Client: Which surface does this antibody Fv cover on its target, a SAV-6107-like HEPN domain-containing protein from Tessaracoccus?

Target: MATTDPTPRPADRYVHAHRQAEQVALKVISASPRRFRGRHDVWELLGLVAPELGEWASFFGYLSTRVEVAAAGEHAIISAREADDLARDLERFCVDAARRVRRVGERGAS

Starting binder: VH: QVQLKESGPDLVQPSQTLSLTCTVSGFSLEDYSIHWVRQPPGKGLEWVGTLQFYGIPLYNSALKSRLSISRDTSKNQVFLKLSSLETEDTAMYYCTRSERLDLSQPGMDYWGQGTSVTVSS VL: DIQMTQTTSSLSASLGDRVTFSCRASQDIYGNLNWYQQKPDGTVKLLIFYTDELQSGVPSRFSGSGSGTDYSLTIANLEQEDFATYFCQQKLLGIETFGSGTKLEIK

Consultant: A mostly helical face, where the target's aromatic Phe59 and Tyr62 sit among charged residues, plus the loop around Pro51 and Glu52. Numbering runs sequentially along each chain. Every structure and outcome here is computed, not measured.

Client: Would light-chain Lys91Ser + Glu96Trp strengthen binding?

Consultant: No, it is predicted to weaken greatly. In CDR-L3, Lys91 grazes target Glu55, while Glu96 has no stable contact. The variant has no reliable pose, and neither edit can be blamed alone.

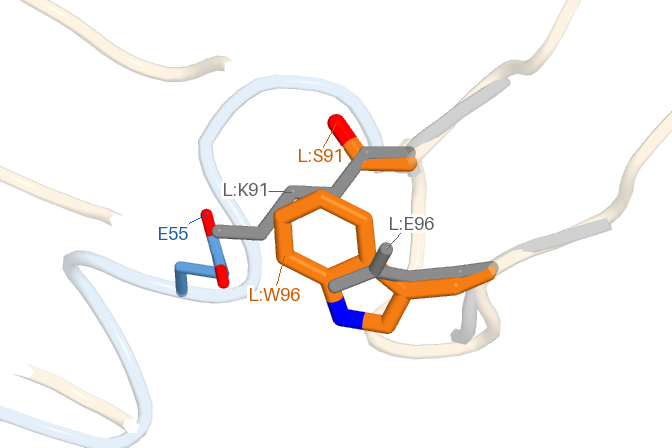
Light-chain Lys91Ser + Glu96Trp near target Glu55, overlaid on the earlier pose, with old side chains gray, new ones orange and target residues blue. In every panel, a dashed line is a polar contact in that particular model; the text follows the consensus of the predictions, so the two can differ.

Client: Is heavy-chain Phe53Met + Ser104Gln expected to improve, impair or maintain binding?

Consultant: It is expected to impair it severely. Phe53 in CDR-H2 rests on target Phe59, and Ser104 in CDR-H3 brushes target Asp96. Losing the aromatic pairing may matter, but the variant's placement is too uncertain to tell.

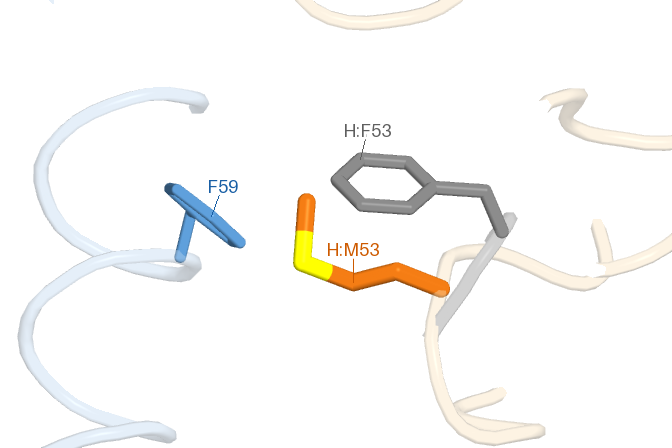
Heavy-chain Phe53Met near target Phe59, overlaid on the earlier pose.

Client: Is light-chain Tyr30Trp favourable or unfavourable?

Consultant: Neither; it is predicted to be neutral. This CDR-L1 position keeps its contact with target Glu52, and the larger ring also reaches target Arg100, Val104 and Arg107. The extra contact brings no evident gain, so Tyr30 stays.

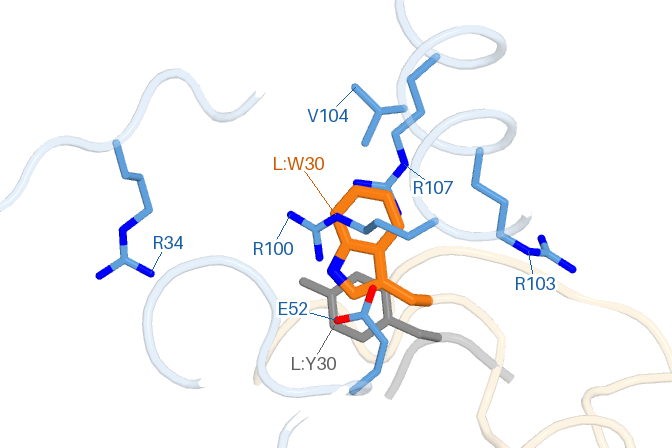
Light-chain Tyr30Trp with target Glu52, Arg100, Val104 and Arg107.

Client: What happens with heavy-chain Arg100Gly?

Consultant: Predicted binding drops sharply. This CDR-H3 arginine forms salt bridges with target Asp85 and Asp89. Glycine removes the charge and may loosen the loop, which could explain why no dependable pose emerges.

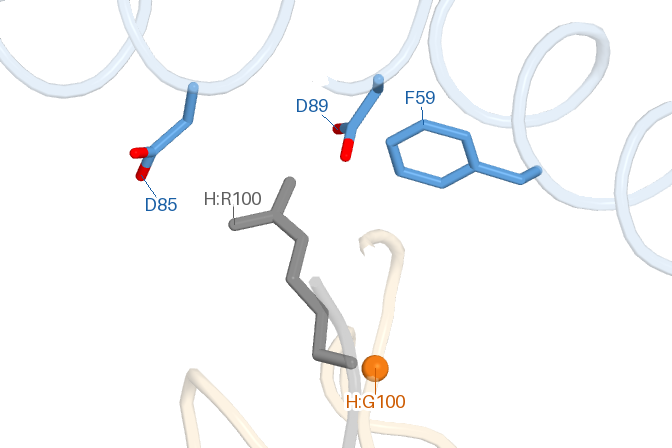
Heavy-chain Arg100Gly near target Asp85 and Asp89, overlaid on the earlier pose.

Client: Would heavy-chain Ser104Asp + light-chain Tyr50Gly bind more tightly?

Consultant: No, the prediction is weaker binding. Tyr50 in CDR-L2 lies against target Arg99 and hydrogen-bonds to target Arg103, which glycine cannot mimic. The new aspartate could also repel target Asp96. With the pose uncertain, either might contribute.

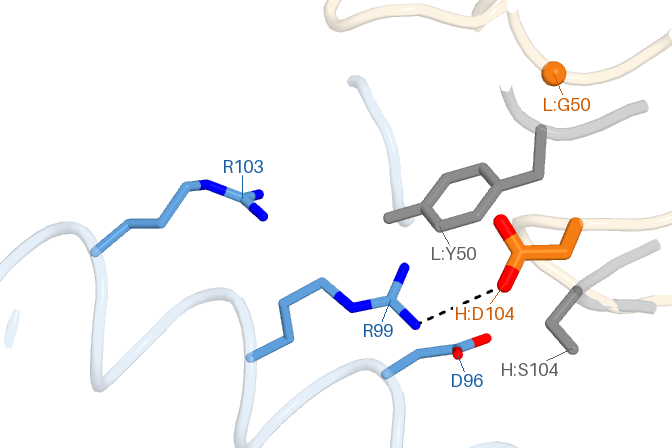
Heavy-chain Ser104Asp + light-chain Tyr50Gly with target Asp96, Arg99 and Arg103.

Client: How do you rate heavy-chain Ile56Leu + light-chain Asn32Tyr?

Consultant: It is predicted to improve binding and becomes the best design so far. In CDR-L1, Tyr32 presses against target Glu52, which asparagine only skimmed. In CDR-H2, Leu56 lacks isoleucine's steady contact with target Tyr62. Light-chain Tyr30 gains contact with target Arg103 as light-chain Tyr50 loses its hydrogen bond there. Fuller packing at Glu52 may help, but the edits share the credit.

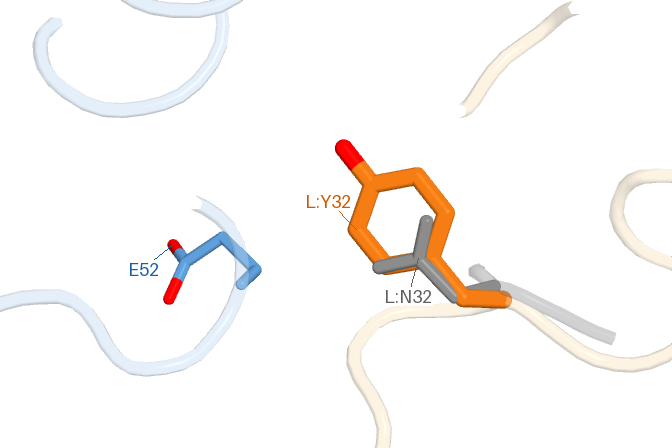
Light-chain Asn32Tyr with target Glu52.

Client: On that new base, is heavy-chain Ser28Asp + Ser104Leu favourable?

Consultant: It is predicted to be strongly unfavourable. Ser28 in CDR-H1 lightly touches target Arg81, and Ser104 now skims target Arg99. Aspartate looks like a match for arginine, yet no reliable pose forms, and these slight contacts don't explain why.

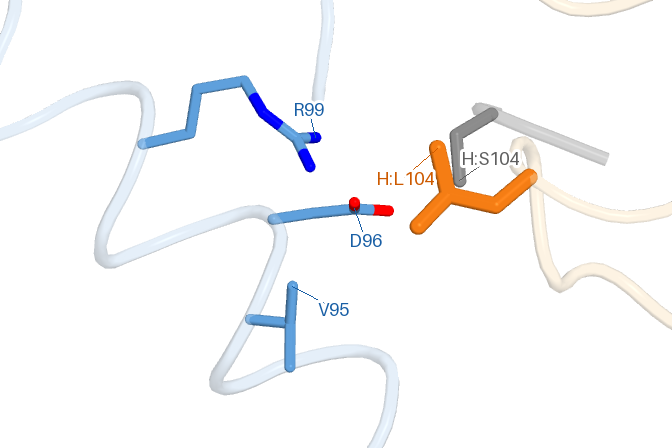
Heavy-chain Ser104Leu with target Val95, Asp96 and Arg99.

Client: What does light-chain Tyr32Leu do?

Consultant: Modelled binding rises greatly, making this the best design so far. Leucine still meets target Glu52. Light-chain Lys91 gains a salt bridge with target Glu55, light-chain Tyr30 reaches target Pro51, and heavy-chain Leu103 settles against target Asp96. Light-chain Leu92 and Leu93 lose contact with target Glu52 and Pro51, respectively. The smaller side chain may let the surrounding loops seat better.

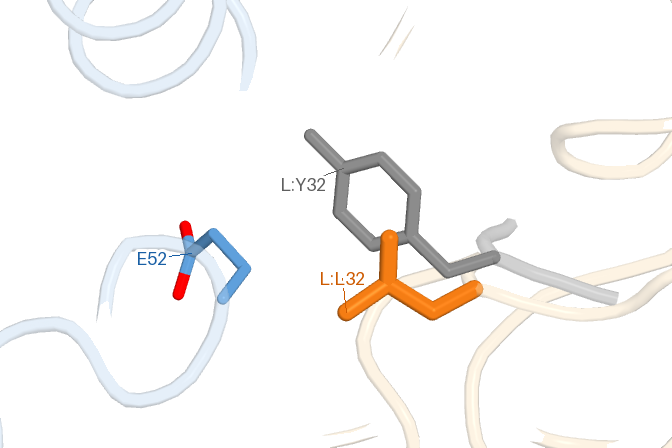
Light-chain Tyr32Leu with target Glu52.

Client: From there, would heavy-chain Tyr54Gly + light-chain Leu32Ala strengthen binding?

Consultant: No, it is expected to weaken greatly. Tyr54 in CDR-H2 covers target Phe59 and Tyr62, while Leu32 covers target Glu52. Trimming both plausibly strips packing from two patches, and the variant cannot be placed with confidence.

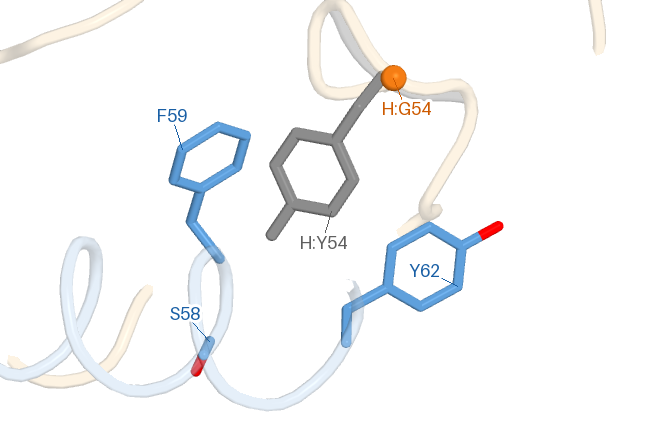
Heavy-chain Tyr54Gly with target Ser58, Phe59 and Tyr62.

Client: What is your estimate for heavy-chain Tyr54Val?

Consultant: It is predicted to impair binding severely. Valine still touches both target rings, but heavy-chain Leu56 loses the contact it had by now made with target Tyr62, and light-chain Lys91 loses its salt bridge. Even relief of a like-charge encounter between heavy-chain Arg100 and target Arg92 doesn't compensate. A broad ring probably supports this patch better than a short, branched side chain.

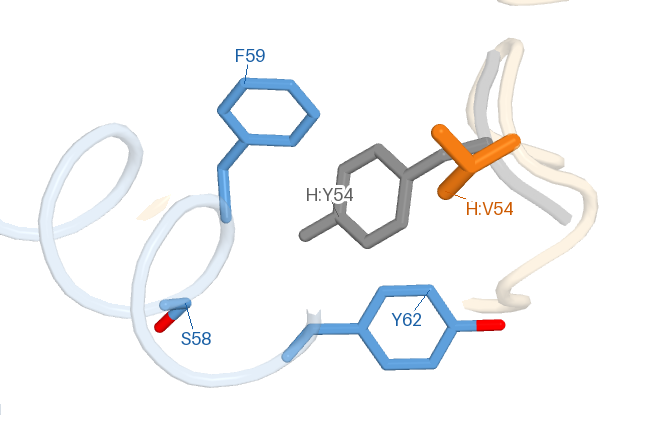
Heavy-chain Tyr54Val with target Ser58, Phe59 and Tyr62.

Client: Is heavy-chain Tyr54Leu + Leu103Phe favourable or unfavourable?

Consultant: Strongly unfavourable, by prediction. Leu54 keeps target Phe59, but both it and heavy-chain Leu56 lose target Tyr62. Phe103 retains the backbone hydrogen bond to target Asp96 while shifting its packing to target Glu55 and Trp56. Heavy-chain Glu99 gains a salt bridge with target Arg92, and light-chain Lys91 loses its own. This fits a need for tyrosine's ring, though Phe103 may contribute.

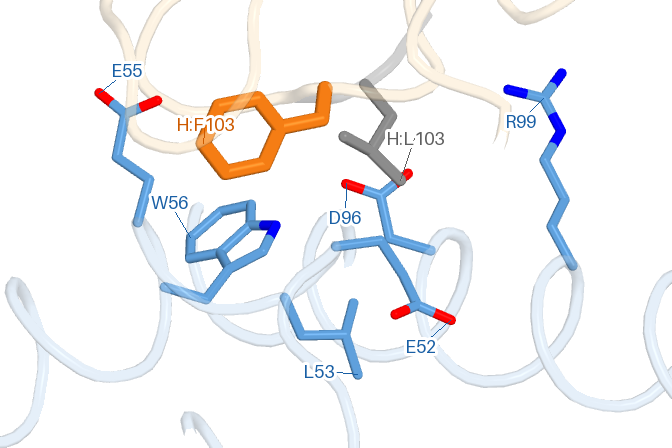
Heavy-chain Leu103Phe with target Glu55, Trp56 and Asp96.

Client: What happens with heavy-chain Asp102Phe?

Consultant: Computed binding stays put, so Asp102 remains. Both residues lie against target Arg92 from CDR-H3. Phenylalanine removes a like-charge approach to target Asp96, and heavy-chain Leu103 gains contact with target Glu52. Losing the negative charge near Arg92 may offset those benefits.

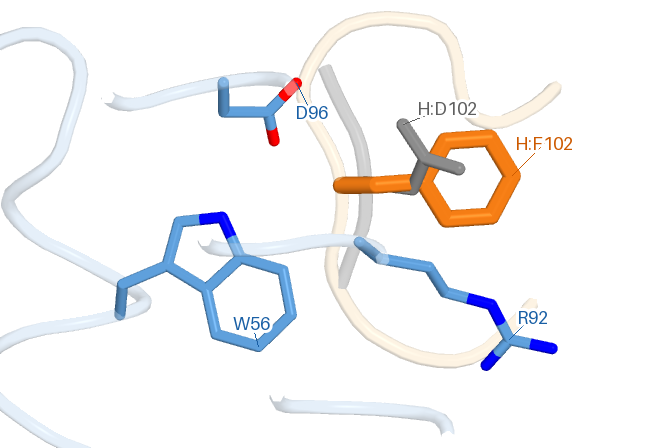
Heavy-chain Asp102Phe with target Trp56, Arg92 and Asp96.

Client: Would light-chain Lys91Phe tighten binding?

Consultant: No, a large loss is predicted. The salt bridge with target Glu55 gives way to a glancing touch. A nonpolar ring probably leaves that carboxylate without a suitable partner.

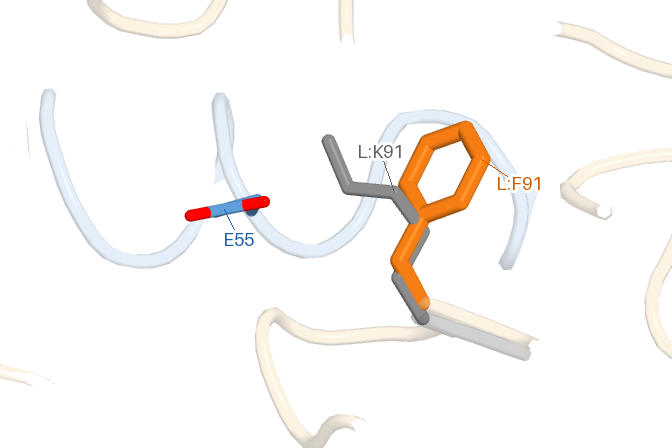
Light-chain Lys91Phe with target Glu55.

Client: Is light-chain Leu92Arg + Gly94Glu predicted to improve, impair or maintain binding?

Consultant: It is expected to impair it severely. Arg92 keeps leucine's contact with target Pro51. Glu94 lies against target Glu55, which glycine only brushed, and hydrogen-bonds to target Ser58. Heavy-chain Asp102 gains a salt bridge with target Arg92, but light-chain Leu93 leaves target Gly54, and light-chain Glu96 approaches target Glu55. Crowded negative charges may contribute, though neither edit is isolated.

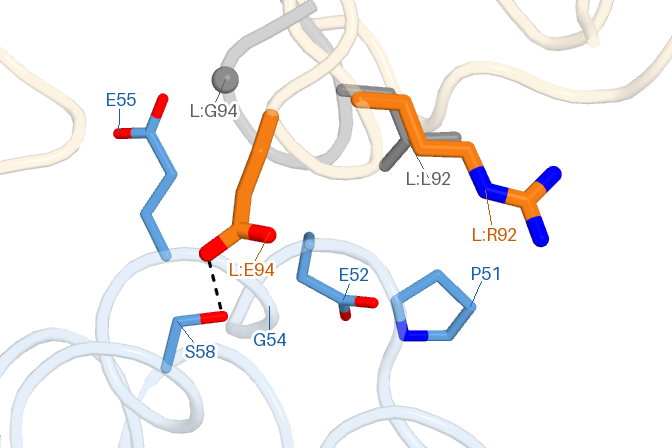
Light-chain Leu92Arg + Gly94Glu with target Pro51, Glu55 and Ser58.

Client: Is light-chain Gly94Asn favourable?

Consultant: It is predicted to be unfavourable. Asparagine also meets target Glu55 and hydrogen-bonds to target Ser58, but light-chain Lys91 loses its salt bridge and light-chain Leu93 again leaves target Gly54. Since asparagine is uncharged, CDR-L3 may simply need glycine's small size or backbone freedom.

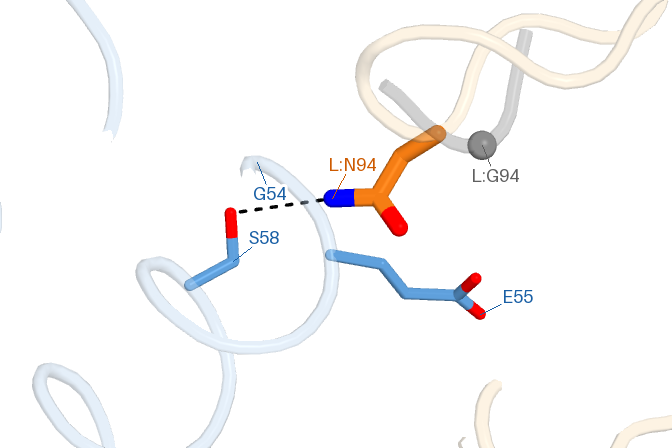
Light-chain Gly94Asn with target Gly54, Glu55 and Ser58.

Client: What happens with heavy-chain Gln52Tyr?

Consultant: Predicted binding goes up, and the edit is kept. Glutamine in CDR-H2 has no lasting target contact, whereas tyrosine rests against target Glu55 and hydrogen-bonds to it. Light-chain Lys91 loses its salt bridge, but here Glu55 gains a replacement polar partner, which may explain the benefit.

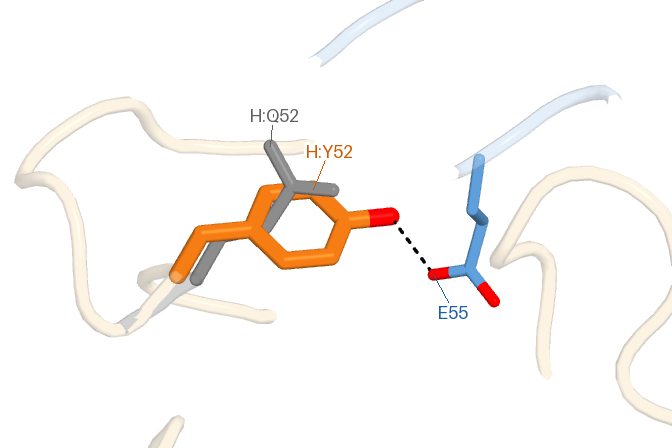
Heavy-chain Gln52Tyr with target Glu55.

Client: Which design is best overall?

Consultant: That one, carrying heavy-chain Gln52Tyr + Ile56Leu + light-chain Asn32Leu relative to the start. It has a confidently modelled interface and far stronger predicted binding.

Final binder: VH: QVQLKESGPDLVQPSQTLSLTCTVSGFSLEDYSIHWVRQPPGKGLEWVGTLYFYGLPLYNSALKSRLSISRDTSKNQVFLKLSSLETEDTAMYYCTRSERLDLSQPGMDYWGQGTSVTVSS VL: DIQMTQTTSSLSASLGDRVTFSCRASQDIYGLLNWYQQKPDGTVKLLIFYTDELQSGVPSRFSGSGSGTDYSLTIANLEQEDFATYFCQQKLLGIETFGSGTKLEIK

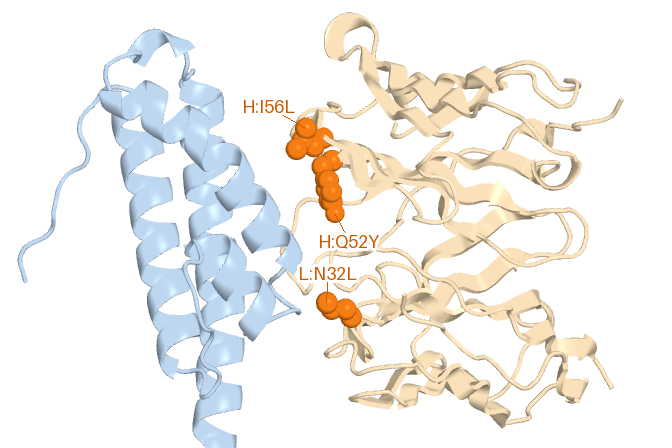
The final complex, with the target pale blue, the binder pale orange and side chains that differ from the start as orange spheres.

Client: So what does this target want?

Consultant: The predictions favor heavy-chain aromatics against target Phe59 and Tyr62, most clearly Tyr54, alongside Phe53. They favor heavy-chain Arg100 facing target Asp89, a medium-sized hydrophobic light-chain Leu32 against target Glu52, and a polar partner for target Glu55, such as heavy-chain Tyr52. They argue against shrinking heavy-chain Tyr54 or Arg100, putting phenylalanine at light-chain 91, or enlarging light-chain Gly94. Bigger side chains at light-chain 30 and heavy-chain 102 appear tolerated but offer no predicted gain.